Student: A tyrosine on one of the target's helices lies beside two binder strands. The target is a bacterial ADP-dependent (S)-NAD(P)H-hydrate dehydratase: MKQVTTVLKCLINNPNTAFVIDADALNLLSKYENPFIHIPKDSILTPHPKELQRLIGDWKDDFEKIEKVRAITVKYEINILIKGAYTASILSDGNCYFNSTGNWGMATAGSGDTLSGILVSLLGQGYSSHEACLLGTYLHGLAGDLATEKIHPHSLVASDISNFISAAYCDLTK

The starting minibinder has 82 residues: MFRLISVDIDKHGLTVTVVHKDDPEGRENKLLFVKKGDRYIPAHVYMNYLTGSDFLVATARRMRGMTAEEIKELAKEVFDNN

Modelled complex:
Amino acid sequence: MKQVTTVLKCLINNPNTAFVIDADALNLLSKYENPFIHIPKDSILTPHPKELQRLIGDWKDDFEKIEKVRAITVKYEINILIKGAYTASILSDGNCYFNSTGNWGMATAGSGDTLSGILVSLLGQGYSSHEACLLGTYLHGLAGDLATEKIHPHSLVASDISNFISAAYCDLTK
Amino acid sequence: MFRLISVDIDKHGLTVTVVHKDDPEGRENKLLFVKKGDRYIPAHVYMNYLTGSDFLVATARRMRGMTAEEIKELAKEVFDNN
Repeated sequence: MKQVTTVLKCLINNPNTAFVIDADALNLLSKYENPFIHIPKDSILTPHPKELQRLIGDWKDDFEKIEKVRAITVKYEINILIKGAYTASILSDGNCYFNSTGNWGMATAGSGDTLSGILVSLLGQGYSSHEACLLGTYLHGLAGDLATEKIHPHSLVASDISNFISAAYCDLTK
Repeated sequence: MFRLISVDIDKHGLTVTVVHKDDPEGRENKLLFVKKGDRYIPAHVYMNYLTGSDFLVATARRMRGMTAEEIKELAKEVFDNN
């Protein structure tokens, strides 16, 4: 339980900082009676389905899974990205987005660490957590498309996506 | 299964708005595309009614690299107009 105590102390000691919480940290948090209560607002959790099951228990179908997750994101003001063939971003305002970049190869690599690194980088650049979730999943899938289709990397224009997010997605969130 | 509501275009992107026929509240779902020149790349599907996400994501991926006119044509083919 020393590792669990250390993770919890880090979250409690930094209540005004959004975290990206992945992998072993999610599994350690799932051992608490209430895994979410000490998670700072606007944090981003990136469980794959097995990690999600440990956090929230069982579900009968995808509808119940997403509804359970949405109840948590709204209640605790956090973001949960359910990794899979189409990463589902369930945001703190209750909005649900399914990523459309990437391909079936991304599904097998969808548990990879690169998404978490992208999210951390975007937060460090000053993007909001909602922007980081949407831009990060888009870029993660697009990088996989580029690797598959051999598209040159500098054709990626993150500013175009950020502008579209600000213009189009803000209407959905405001 | 889905009814086409609109295809909206601005300087940043394109949005295809659809409603699931079985949703008693008629909530709008949106296929969101980023503009790249005169063509569009799918980004996300926004789901208000959480049924049929696989179909909408697959449809958005079929529209990758299409012009606005091609997207409108495919949307009319795939989704009911009423």

How do they meet?

Tutor: That tyrosine, Y138, touches binder V34 and A43. The binder's fourth strand pairs with target C96 through S100, and its first helix lies against target Y86 and F98. Every structure and every gain, loss or lack of change here is a computational estimate, not a measurement.

Student: With that as the reference, what do A60N, R61K and R64L do together?

Tutor: Predicted affinity falls. N60 gains a hydrogen bond to target S100, and K61 still reaches that loop's backbone. L64 trades a salt bridge with target D145 for packing against I151. Losing the charge pair may matter, but no substitution is isolated.

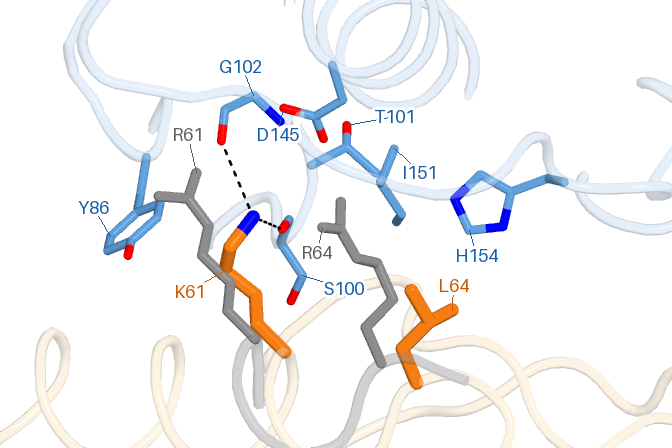
R61K and R64L near target S100, D145 and I151, with old side chains gray, new ones orange and target residues blue. Here and below, any dashes link polar atoms that lie close in one sampled model; a bond that most other predictions lack is treated as absent in the text.

Student: And V34T, in the third strand?

Tutor: It is predicted to be neutral. Threonine, shaped much like valine, keeps the packing on target Y138 and F164 and adds a hydrogen bond to Y138. That bond may only repay the cost of shielding a hydroxyl from water. The reference stays.

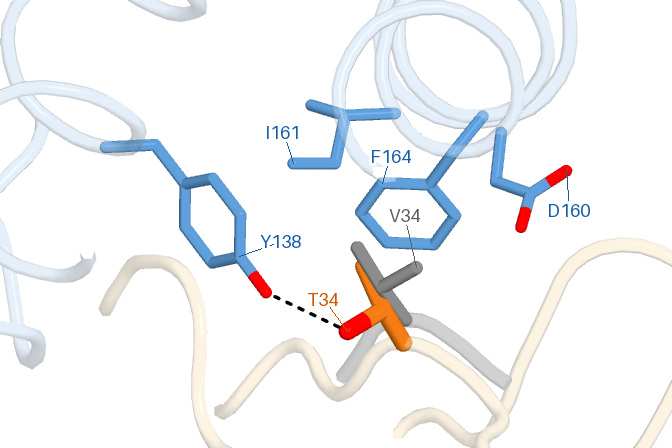
V34T beside target Y138 and F164.

Student: What about P42V, in the fourth strand?

Tutor: The predicted effect is strongly negative, and no reliable binding arrangement emerges. P42 only grazes target S100, T101 and Y138, so contacts explain little. Its ring may set the backbone's shape just before the strands pair.

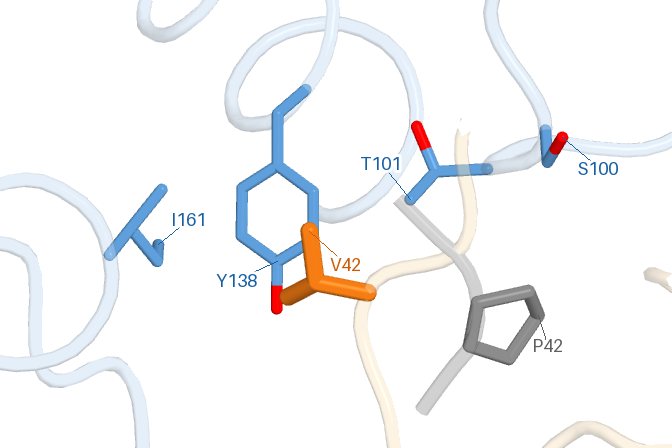
P42V laid onto the earlier pose, near target S100, T101 and Y138.

Student: How does H44Y fare, further along that strand?

Tutor: Predicted affinity falls sharply. Histidine nestles against target Y97, F98, N99 and L134, hydrogen-bonding to N99, T137 and Y169. Tyrosine keeps a bond to the L134 backbone and touches Y138, but loses those other bonds. It probably fits this polar recess poorly.

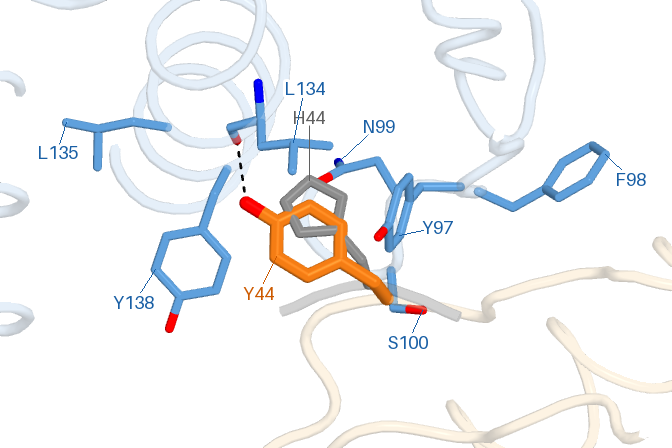
H44Y among target Y97, N99, L134 and Y138.

Student: Suppose we combine I41L, Y46Q and R61K.

Tutor: That design is predicted to be deleterious. Position 41 skims target Y138 either way. Q46 keeps contact with target Y97 but gives up N95 and L172, while K61 stops packing on S100. Either loss could contribute.

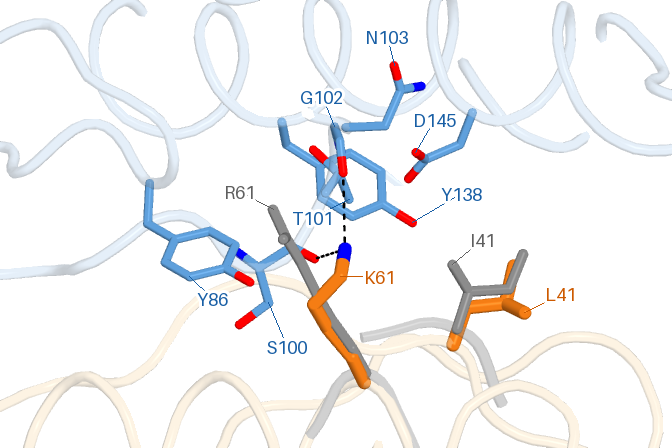
R61K and I41L with target Y86, S100 and Y138.

Student: What happens with F33M, V45P and R64K?

Tutor: Predicted affinity drops steeply, leaving no dependable pose. F33 has no lasting target contact, and lysine retains the charge R64 offers target D145. V45 bonds backbone to backbone with target F98. Proline lacks the amide hydrogen used in strand pairing, making it the likeliest, though unproven, cause.

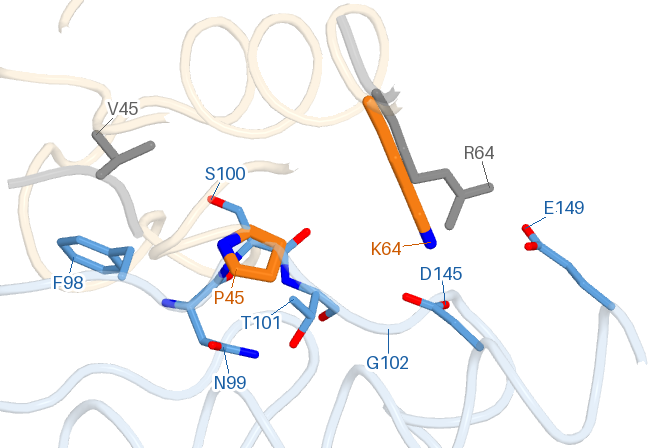
V45P and R64K laid onto the earlier pose, near target F98 and D145.

Student: And V45L with Y46S and V57L?

Tutor: The predicted effect is large and negative. L45 preserves the pairing with target F98, and helix residue L57 touches target S100 as well as Y86. S46 loses target N95 and L172, and binder S53 leaves F98. Altered packing may be responsible, but the contacts don't single out a cause.

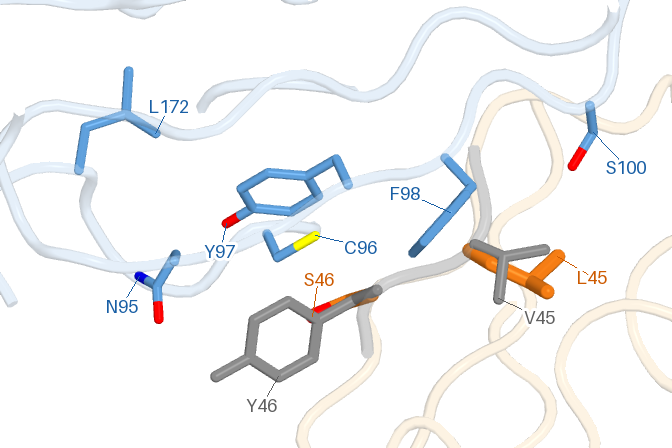
Y46S and V45L along target N95, Y97 and F98.

Student: What if H44Y comes with K36N and I41M?

Tutor: This is predicted to be strongly deleterious. N36 gains a hydrogen bond to target H154, while M41 loses a faint contact with Y138. Y44 again forfeits the bonds to target N99, T137 and Y169, and H44Y alone already carries a large predicted penalty.

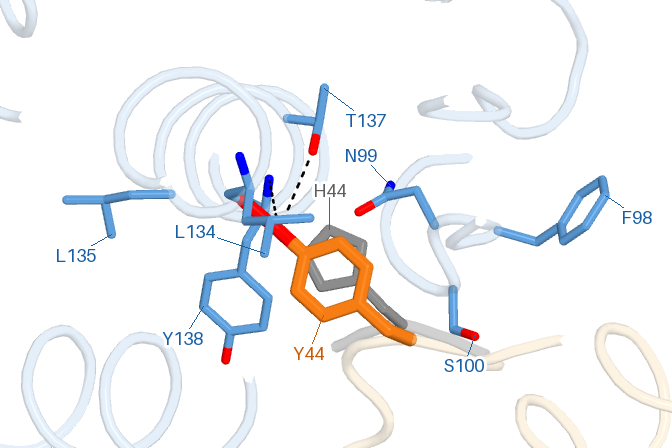
H44Y near target N99, L134, T137 and Y138.

Student: How about V34T, K36R and Y46Q?

Tutor: Predicted affinity rises, and this design becomes the reference. T34 hydrogen-bonds to target Y138, R36 brushes L156, and Q46 keeps only Y97. The backbone of binder K35 gains a bond to target N163, suggesting a better-seated third strand. V34T alone is neutral and Y46Q also appears in a losing design, so credit stays with the combination.

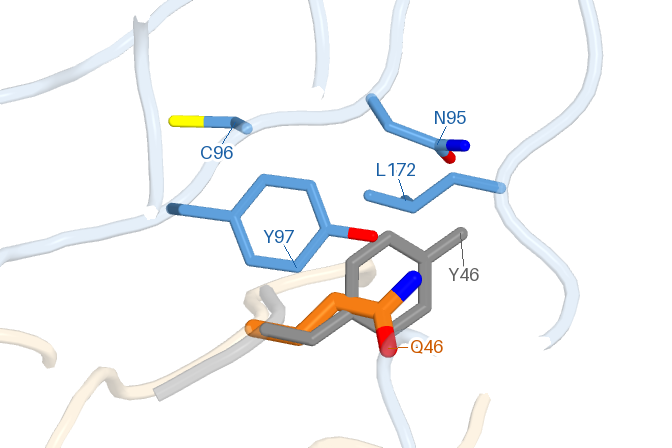
Y46Q beside target N95, Y97 and L172.

Student: From there, what does R36Y do?

Tutor: Its predicted effect is negative. Tyrosine makes no lasting contact where arginine brushed target L156, and the bond from binder K35 to target N163 disappears. A flexible, charged side chain may suit this edge better than a ring.

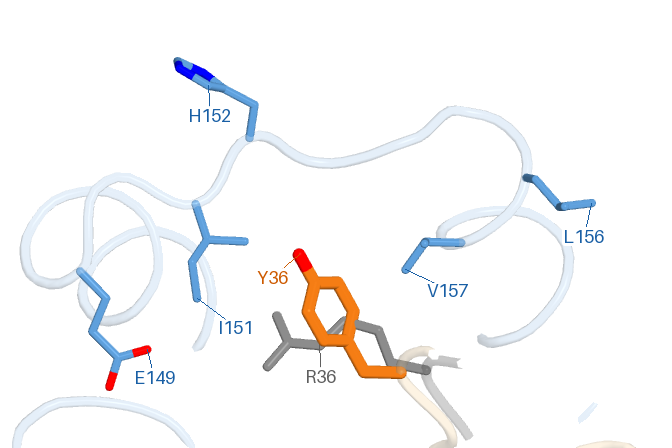
R36Y near target I151, H152 and L156.

Student: And K11A, V57L and R61E together?

Tutor: Predicted affinity falls a long way. A11 loses a light touch on target N163, and L57 adds contact with F98. E61 loses arginine's packing on target Y86 and its bonds to the S100 and G102 backbone. Glutamate cannot donate hydrogen bonds to carbonyls, a plausible cause, though it isn't isolated here.

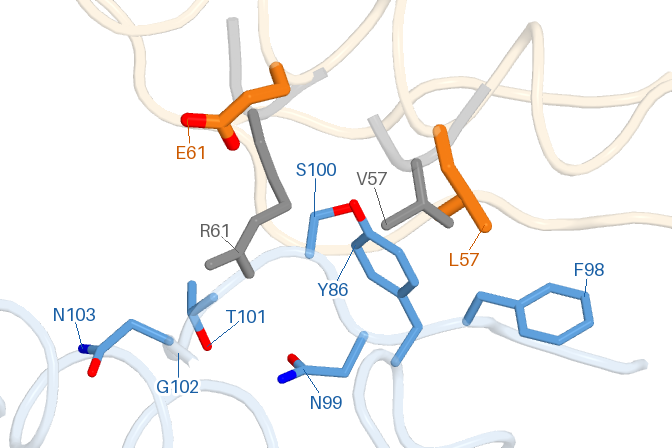
R61E and V57L with target Y86, F98, S100 and G102.

Student: What does a bulky T34W do?

Tutor: It is predicted to be deleterious, and the binder shifts. Tryptophan packs on target Y138 and L172 but loses the Y138 hydrogen bond and the F164 contact. Binder R36 finds target D171, while binder H12 and K35 let go of target N163. Since valine and threonine both fit, size is the likely problem.

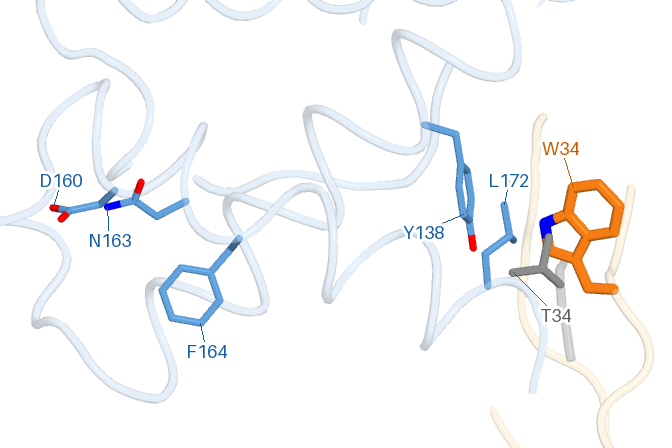
T34W among target Y138, F164 and L172.

Student: What about S53P, in the first helix?

Tutor: The substitution is predicted to be beneficial and joins the reference. Proline packs on target F98, as serine did. Binder L50 now reaches F98 too, and the backbones of binder D54 and A43 gain bonds to target Y86 and N99, respectively. Proline often suits a helix's opening turn, and may steady it here while offering F98 a nonpolar ring.

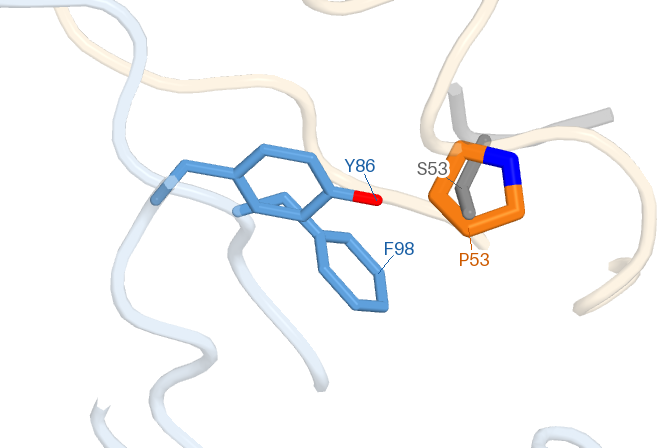
S53P beside target Y86 and F98.

Student: How does H44Y behave in this background?

Tutor: Predicted affinity falls. Tyrosine retains target Y97, N99 and L134 and swaps F164 for Y138, while binder A43 loses its bond to N99. Histidine in this reference already lacks the bonds to target N99, T137 and Y169, so bulk may explain tyrosine's repeated cost better than those bonds do.

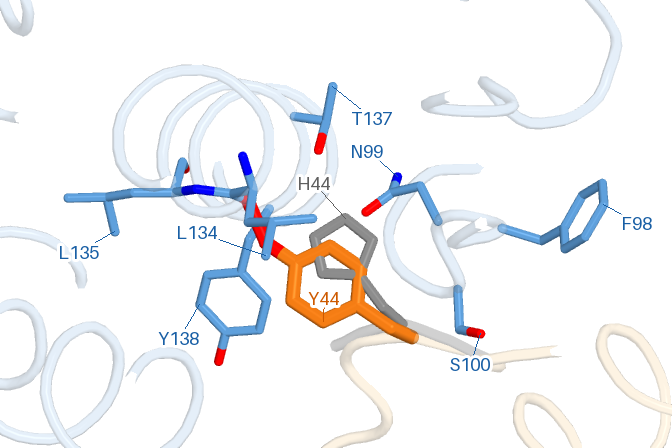
H44Y with target N99, L134 and Y138.

Student: And R61E by itself?

Tutor: The predicted effect is strongly negative. Arginine hydrogen-bonds to the backbone of target S100, T101 and G102, whereas glutamate merely grazes S100. Binder R36 also loses a salt bridge it makes with target D160 in this reference. The target loop appears to need a long hydrogen-bond donor.

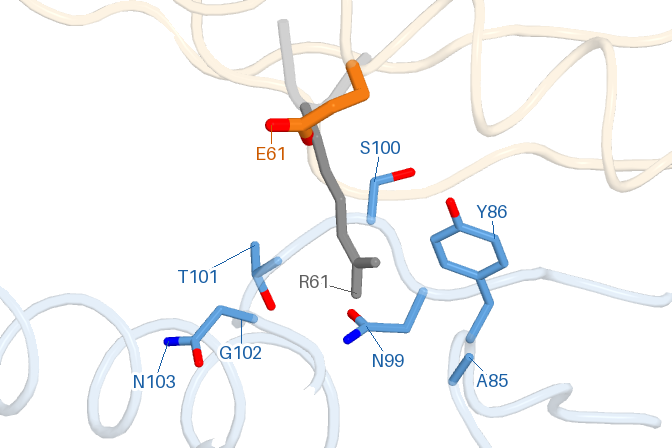
R61E facing target S100, T101 and G102.

Student: What does P42Q do?

Tutor: Predicted affinity plunges, and the binder repositions. Proline rests on target S100; glutamine instead packs on Y138 and bonds to it through its own backbone, while binder T34 loses Y138. With valine also costly, proline's backbone constraint probably matters.

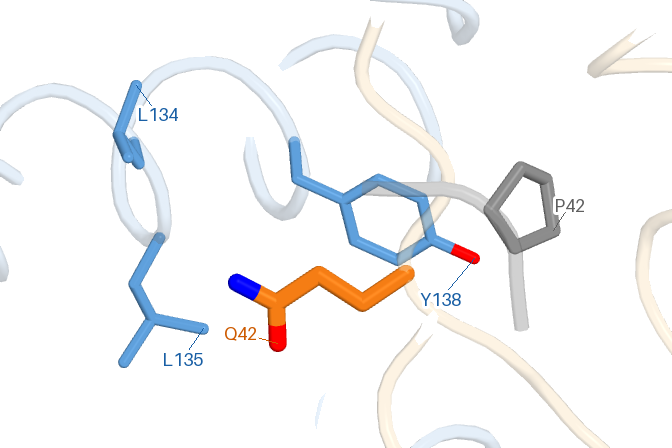
P42Q near target L134, L135 and Y138, with the old binder laid onto the new pose.

Student: Which design is best overall?

Tutor: The one carrying V34T, K36R, Y46Q and S53P. Its modelled interface is confident, and its predicted affinity is far above the start's: MFRLISVDIDKHGLTVTVVHKDDPEGRENKLLFTKRGDRYIPAHVQMNYLTGPDFLVATARRMRGMTAEEIKELAKEVFDNN

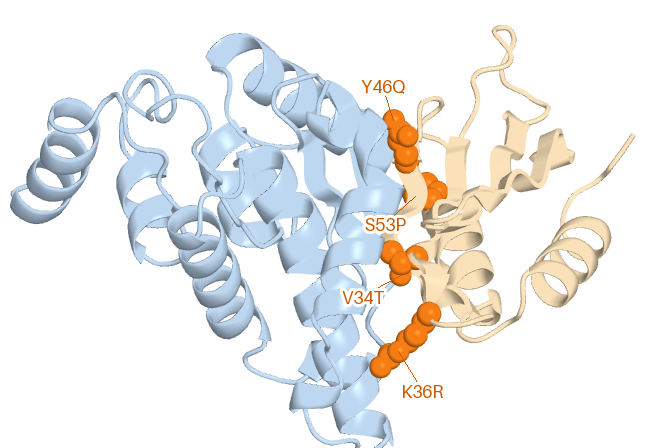
The final complex, target pale blue and binder pale orange, with side chains that differ from the start as orange spheres.

Student: So what does this target want from a binder?

Tutor: The predictions favor a strand that pairs with target C96, F98 and S100 through the backbones of binder M47, V45 and A43, with proline at 42 and histidine at 44. They favor a small branched residue at binder 34 against target Y138 and F164, and arginine at 36 near target D160. Binder L50, P53 and V57 supply nonpolar cover for target F98, and R61 donates bonds to the S100 loop. Binder Q46 on target Y97 and R64 opposite target D145 belong to the best design, though neither is tested alone. The predictions disfavor large aromatics at binder 34, 36 and 44, glutamate at 61, replacing P42, and probably proline within the paired stretch.